# Reading the interface between a minibinder and a GntR-type protein

Our starting design is a helical minibinder of 82 residues, set against an HTH gntR-type domain-containing protein from Veillonella.

Target sequence: MGKQEEYHLNSIDSIGRLPLSEQVYVTLKQAILTGALKPQVKLNEVKIAEQLNVSATPVREAFRKLAKDNLVVIKPWKGVTVKGYTPEEIIGMYQCREVMEGLGARLCAELCTAEQLEELQALCDAGSATTDAEERVQINSRFHTLISFFSNNERVMDYLGEFREMVNRDMYISTMDQARTDSCNREHAEIMAAIRNHDGEAAEQAMRKHIRNAFVFKKAHADLRAKKFGV

Starting design: DRIDREAERIYRELRRRPELRGAARQLYRRFMNGRFDEQQAVFFRQYLYYDIGRDFKRRGRLREFRRLDRRIDRLMRAYLRR

Predicted structure:
Amino acid sequence: MGKQEEYHLNSIDSIGRLPLSEQVYVTLKQAILTGALKPQVKLNEVKIAEQLNVSATPVREAFRKLAKDNLVVIKPWKGVTVKGYTPEEIIGMYQCREVMEGLGARLCAELCTAEQLEELQALCDAGSATTDAEERVQINSRFHTLISFFSNNERVMDYLGEFREMVNRDMYISTMDQARTDSCNREHAEIMAAIRNHDGEAAEQAMRKHIRNAFVFKKAHADLRAKKFGV
Amino acid sequence: DRIDREAERIYRELRRRPELRGAARQLYRRFMNGRFDEQQAVFFRQYLYYDIGRDFKRRGRLREFRRLDRRIDRLMRAYLRR
Repeated sequence: MGKQEEYHLNSIDSIGRLPLSEQVYVTLKQAILTGALKPQVKLNEVKIAEQLNVSATPVREAFRKLAKDNLVVIKPWKGVTVKGYTPEEIIGMYQCREVMEGLGARLCAELCTAEQLEELQALCDAGSATTDAEERVQINSRFHTLISFFSNNERVMDYLGEFREMVNRDMYISTMDQARTDSCNREHAEIMAAIRNHDGEAAEQAMRKHIRNAFVFKKAHADLRAKKFGV
Repeated sequence: DRIDREAERIYRELRRRPELRGAARQLYRRFMNGRFDEQQAVFFRQYLYYDIGRDFKRRGRLREFRRLDRRIDRLMRAYLRR
């Protein structure tokens, strides 16, 4: 198909009385987070303004806010694209992510100090206890980041740093499904138990299983975003 | 208000040190010059660990970095609650 495909966006009338630029921002942010606007799709300012029945000014302002959130890339005179990866790139990234996060967990279990262990346990407990989905994403992201950091392996950190945006989006989508949230909490507890025992092999296998399950969920629930937001 | 004053205090501390000027710019852009939410907190925390913390660890200053991280964590949580 050509370059001028329709965007799958909710109406801004449903957002209420926010400033127009904020209404556009929320609409586009939700579309990006749910996958209605796919990675690498070019966002045409004029077409979006027409489709949302607004002028170009609030759309341009919304794009700046989205770029600040690392959800789009703005290139002067060349336009705006949704930040992210193709399906083929995602498959390869998850395969590598599984191995690299697994190695990170193994090394973390072998190297962690008592202080580091206590901190990881506190994050694992907080992630299970919170009922706030956005807070859970922040806590879980920190749990994974600290495991990689405490691995003392610069290659692990190099690899995971390149794809942290994608991982964060996947964590956000997982919080929209209670069954996946419950299984994520159990998987994190399993990783934490292995780290507590300083069992590098068990920690590696628990983390690899967790990443495989995250990918299976992502594939099996590609349309979950559409159902949840009524598109 | 009181949260913004603490953020400004931390910003000034960071910007005085060459190795932390990047962190100061990130703190300013995310807390003091824009809307702050959970996604911004995730991005800033990851920046701290992937770009700043690794350097401090290599230089034997991990304890100092971890104290900074805890101060910033308290700041982020205060912003998210308001």

The binder's third helix makes most of the contacts, with Val42, Gln46, Tyr49, Tyr50 and Arg54 lying along target helices between Gln138 and Asn168. The preceding loop and the fourth helix add salt bridges. All structures and effects here come from computation, with designs judged by interface scores rather than by experiment. Each variant is compared with the parent sequence, the best design up to that point.

## Gly34→Tyr and Asp73→Leu

What happens if we combine Gly34→Tyr in the loop with Asp73→Leu in the fourth helix? The variant is far inferior by the score and cannot be placed reliably on the target. Gly34 has no steady contact in the parent sequence, while Asp73 pairs with target Arg142. Losing that charge or restricting the loop could each be responsible.

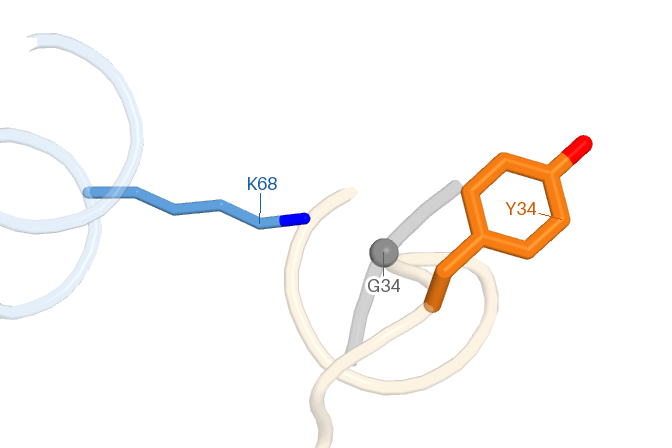
Gly34→Tyr is overlaid on the parent pose near target Lys68, with the old residue gray, the new one orange and the target blue. Dashes in these pictures mark polar contacts in a single prediction; the text counts only contacts that most of the models share.

## Gln46→Asp

How does the third helix take Gln46→Asp? By the score, the result is inferior. Glutamine hydrogen-bonds to target Ser141 and Asn168 and rests against Arg164. Aspartate keeps the last two partners but trades Ser141 for Thr145. A longer, neutral amide probably suits this site because a charge is costly to strip of water.

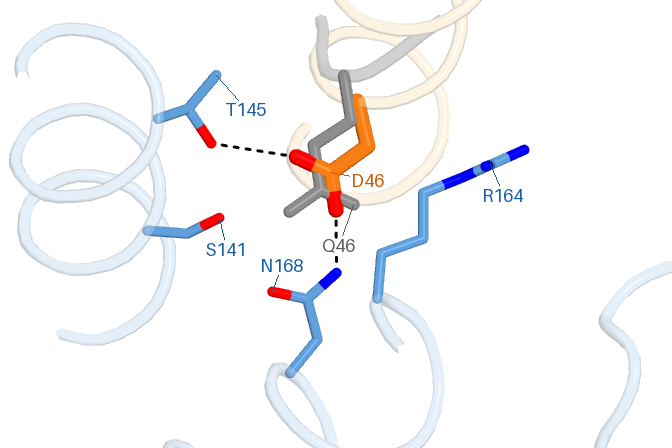
Gln46→Asp is shown with target Ser141, Thr145, Arg164 and Asn168.

## Arg54→Val and Asp69→Leu

Can two binder charges give way to hydrocarbons, through Arg54→Val and Asp69→Leu? This pair proves far inferior by the score, with no dependable binding arrangement. In the parent sequence, Arg54 of the third helix lies across target Phe149 and Met157 and pairs with Glu154 and Asp158. Binder Asp69, in the fourth helix, pairs with target Arg142. Neither new residue can form salt bridges, though we cannot apportion the loss.

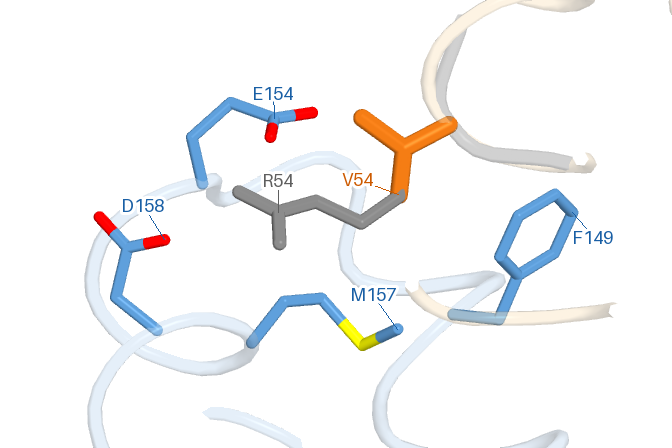
Arg54→Val is overlaid on the parent pose beside target Phe149, Glu154, Met157 and Asp158.

## Arg35→Glu and Phe65→Asn

What about Arg35→Glu in the loop, with Phe65→Asn in the fourth helix? The score rates it far inferior, and its placement is uncertain. Arg35 forms a salt bridge with target Glu22 and a hydrogen bond to Tyr25, so glutamate may be repelled there. Binder Phe65 only grazes target Phe149, but might support the binder's own fold.

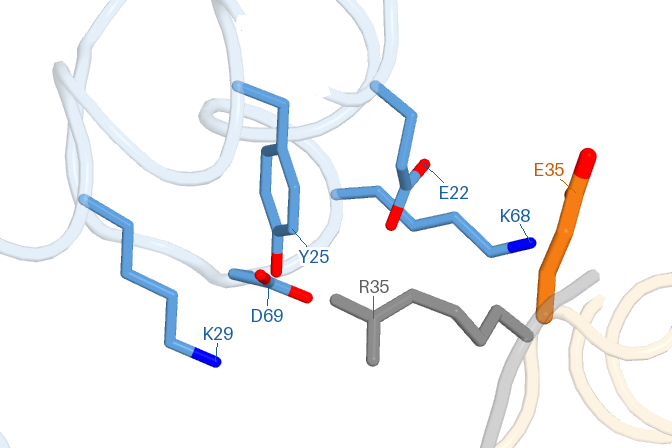
Arg35→Glu is overlaid on the parent pose near target Glu22, Tyr25 and Lys29.

## Glu38→Tyr

What does Glu38→Tyr do, early in the third helix? It is superior by the score and joins the parent sequence. Glutamate touches target Glu134 and sits close to the like charge of Asp132. Tyrosine lies against Glu134, Glu135 and Gln138, plausibly relieving repulsion while covering more surface.

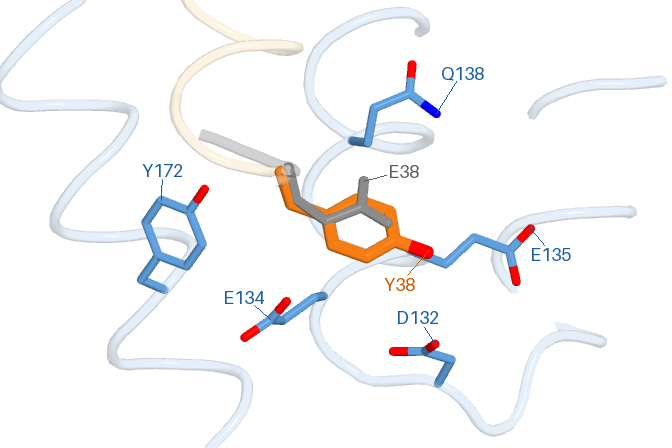
Glu38→Tyr is shown with target Asp132, Glu134, Glu135 and Gln138.

## Tyr38→Arg

Would this acidic patch prefer the positive charge of Tyr38→Arg? The variant is inferior by the score, so tyrosine stays. Arginine forms salt bridges with target Asp132 and Glu134 but gives up Glu135 and Gln138. Elsewhere, binder Arg29 and Phe43 gain contacts, while Val42 loses target Ser141. Broad packing by a neutral ring seems to count for more here than charge pairing.

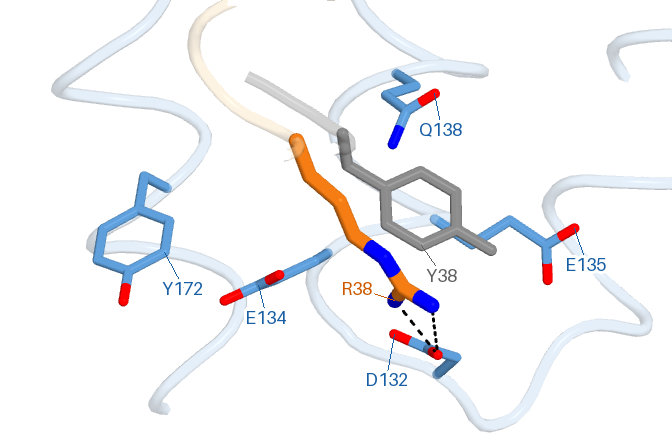
Tyr38→Arg appears beside target Asp132, Glu134, Glu135 and Gln138.

## Gly53→Met and Arg54→Lys

How do the neighbouring replacements Gly53→Met and Arg54→Lys fare? Together they are far inferior by the score, and no trustworthy complex emerges. Gly53 only brushes target Phe149, and methionine may not fit in its place. Lysine keeps the charge of Arg54 but may not span target Glu154 and Asp158 as well as arginine's broad tip does.

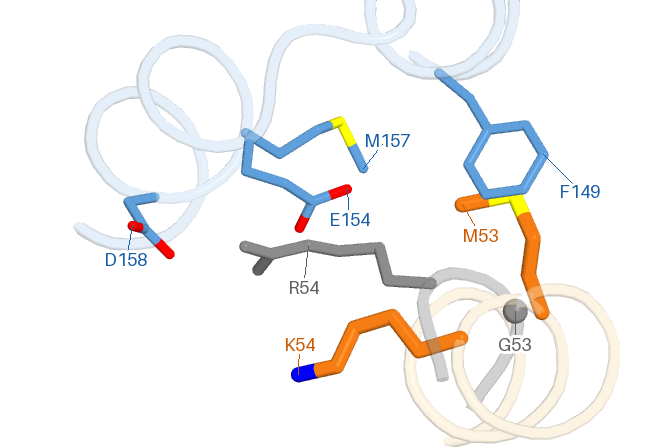
Gly53→Met and Arg54→Lys are overlaid on the parent pose with target Phe149, Glu154, Met157 and Asp158.

## Arg54→Pro and Arg66→Gln

What follows from Arg54→Pro with Arg66→Gln? The outcome is far inferior by the score, without a reliable placement. Proline cannot reproduce the salt bridges of Arg54 and tends to disrupt helices. Arg66, in the fourth helix, pairs with target Glu119 and leans on Phe150, so removing its charge may also contribute.

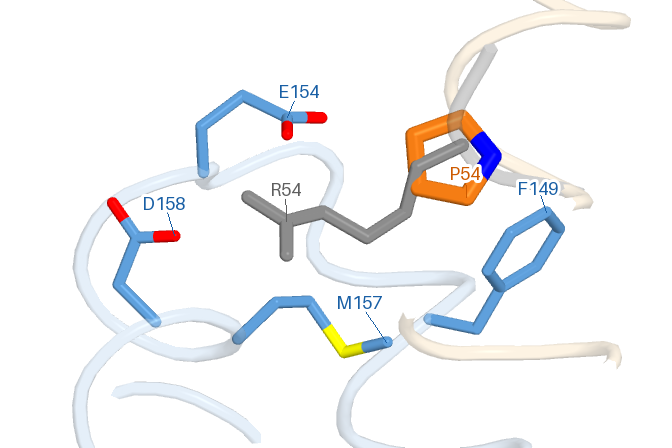
Arg54→Pro is overlaid on the parent pose near target Phe149, Glu154, Met157 and Asp158.

## Tyr38→Arg and Tyr49→Leu

What if Tyr38→Arg comes with Tyr49→Leu? By the score this variant is far inferior, and its position on the target is unresolved. Tyr49 normally covers target Thr145, Leu146 and Phe149. Since Tyr38→Arg alone costs less, we can infer that the smaller leucine adds to the damage, at least in this combination.

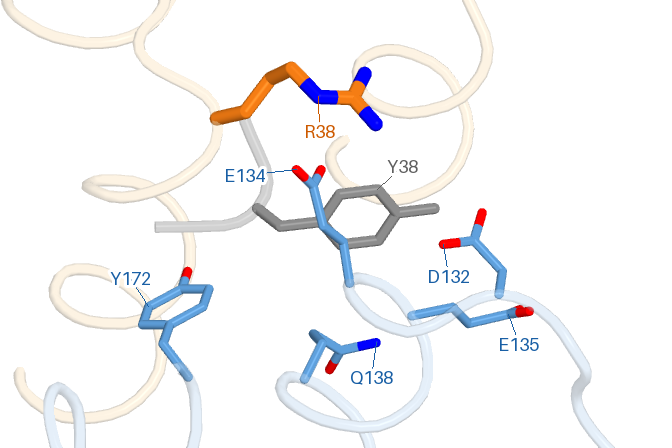
Tyr38→Arg is overlaid on the parent pose with target Asp132, Glu134, Glu135 and Gln138.

## Gln39→Phe and Lys57→Arg

What do Gln39→Phe and Lys57→Arg bring to opposite ends of the third helix? The variant is superior by the score, and both replacements are carried forward. Gln39 scarcely reaches target Tyr172, whereas phenylalanine settles against Leu33, Glu134 and Tyr172.

Arg57 retains lysine's contact with target Phe149 and its hydrogen bonds to that residue's backbone and to Asn152. It adds packing against Asn152 and a salt bridge with Glu154. Either replacement, or both, could explain the gain.

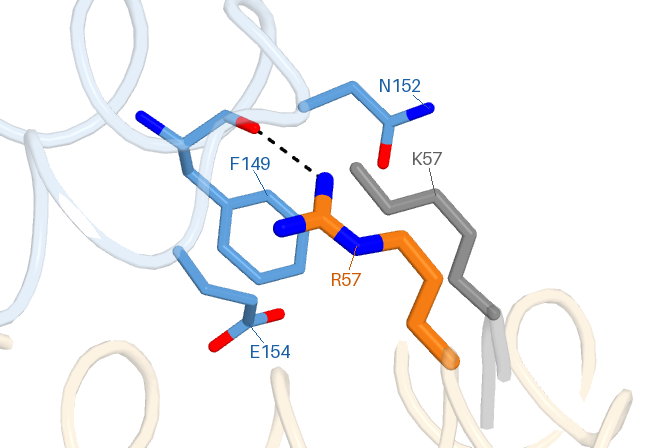
Lys57→Arg is shown with target Phe149, Asn152 and Glu154.

## Tyr50→Thr and Arg57→Ser

Can small polar side chains serve, as in Tyr50→Thr and Arg57→Ser? They come out far inferior by the score, leaving no convincing model of the complex. Tyr50 fits against target Met157, Leu160, Gly161 and Arg164, and binder Arg57 engages target Phe149, Asn152 and Glu154. Both new residues are probably too short to maintain those contacts.

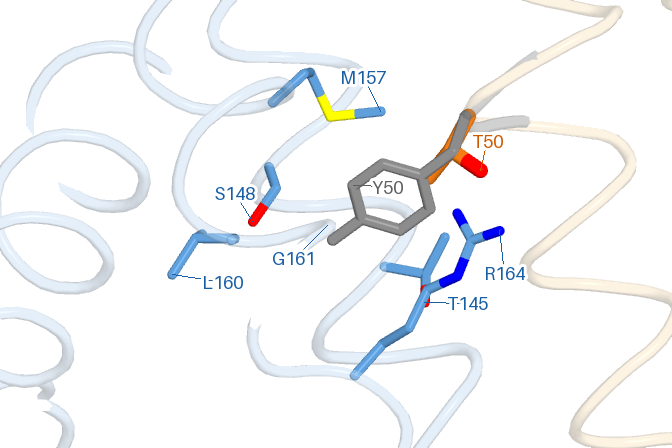
Tyr50→Thr is overlaid on the parent pose among target Met157, Leu160, Gly161 and Arg164.

## Phe39→Ile and Asp51→Ser

How does the third helix respond to Phe39→Ile with Asp51→Ser? The variant is far inferior by the score. Isoleucine loses the ring's contacts with target Leu33, Glu134 and Tyr172, and serine loses the salt bridge to Arg164. Neither finds a steady new partner. Binder Tyr38 also shifts from target Glu135 and Gln138 to Val137 and Tyr172, and binder Val42 loses target Ser141, suggesting a wider disturbance.

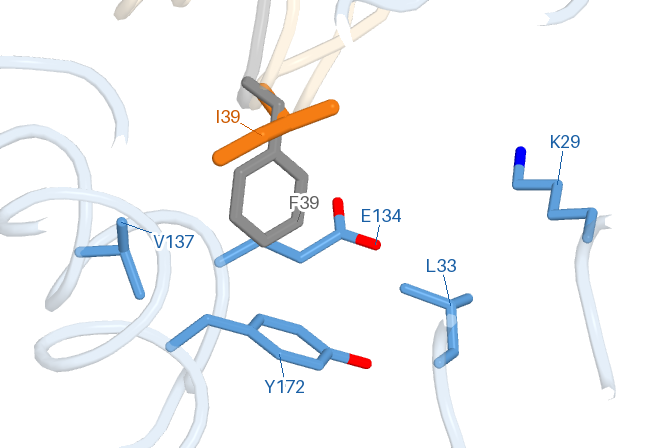
Phe39→Ile is shown with target Leu33, Glu134, Val137 and Tyr172.

## Arg29→Phe

Does Arg29→Phe in the second helix make a difference? It is about level by the score and is not kept. Arginine has no steady target partner, while phenylalanine meets target Leu18, Glu22 and Val26, and binder Tyr28 also reaches Leu18. However, binder Arg30 comes close to the like charge of target Lys29, which may offset the added packing.

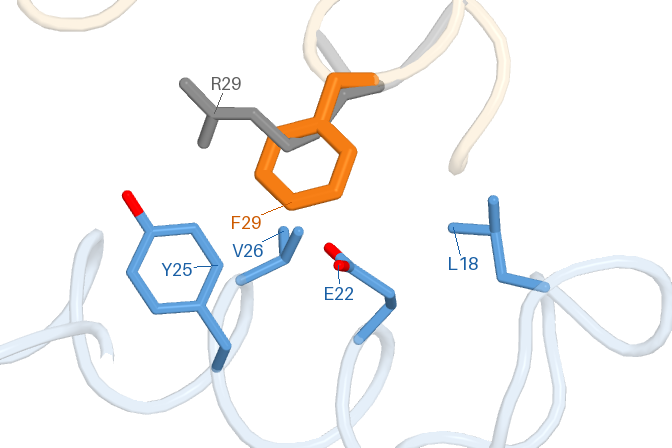
Arg29→Phe is shown near target Leu18, Glu22, Tyr25 and Val26, with the old binder overlaid on the new pose.

## Tyr50→Phe

What happens when Tyr50→Phe removes just a hydroxyl group? The score is essentially unchanged, and the parent sequence stands. Both rings contact target Met157, Leu160, Gly161 and Arg164, so the hydroxyl appears to contribute little.

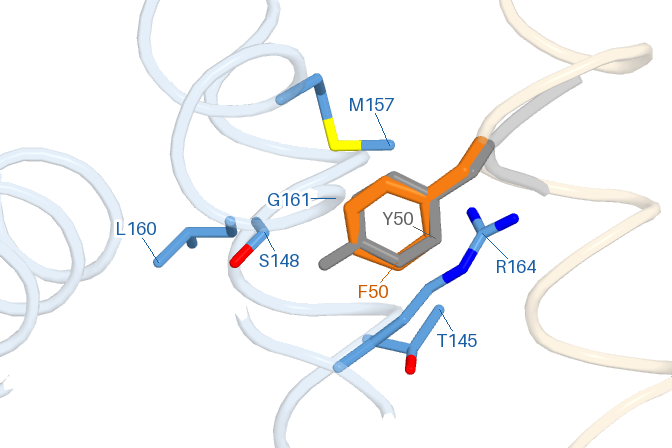
Tyr50→Phe is shown with target Met157, Leu160, Gly161 and Arg164.

## Phe39→Leu and Tyr50→Phe

And if Phe39→Leu accompanies Tyr50→Phe? This variant is comparable by the score and is not adopted. Phe50 keeps tyrosine's contacts, while Leu39 holds target Tyr172 but loses Leu33 and Glu134, which therefore look dispensable. The large loss with Phe39→Ile and Asp51→Ser may instead reflect the missing salt bridge or isoleucine's failure to reach Tyr172.

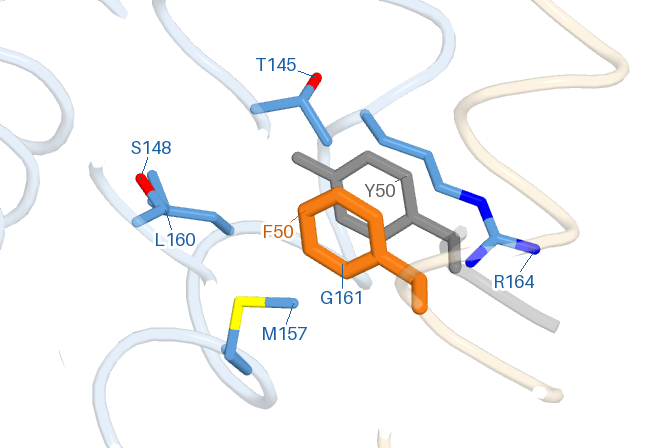
Tyr50→Phe in the double variant appears among target Met157, Leu160, Gly161 and Arg164.

## The design with Glu38→Tyr, Gln39→Phe and Lys57→Arg

The best design overall carries these three replacements. It is far superior to the starting design by the score, and its interface is predicted with confidence.

Final sequence: DRIDREAERIYRELRRRPELRGAARQLYRRFMNGRFDYFQAVFFRQYLYYDIGRDFRRRGRLREFRRLDRRIDRLMRAYLRR

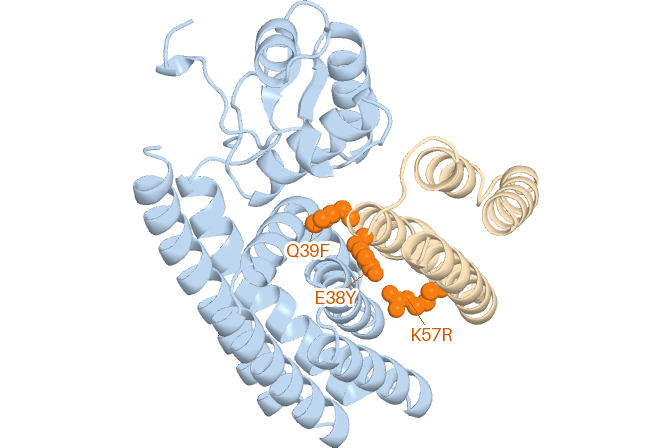
The final complex is shown with the target pale blue, the binder pale orange and the replaced side chains as orange spheres.

What, then, does this target want from a binder? The predictions favor a third helix that lays large side chains along the target: a neutral ring at binder position 38 beside target Glu134 and Gln138, phenylalanine or leucine at 39 against target Tyr172, tyrosine at 49 over target Phe149, and tyrosine or phenylalanine at 50 beside target Gly161. Between them, glutamine is preferred to aspartate at 46.

They also favor keeping the surrounding charge pairs: binder Arg54 and Arg57 facing the acidic patch around target Glu154, and binder Asp51, Arg66 and Asp73 facing target Arg164, Glu119 and Arg142, respectively. These residues change only in double variants, so their individual worth is uncertain.

The predictions argue against stripping those charges, shrinking the rings at 49 and 50, or crowding or breaking the helix at 53 and 54. Added contacts alone are no guarantee of better predicted binding, as arginine at 38 and phenylalanine at 29 show.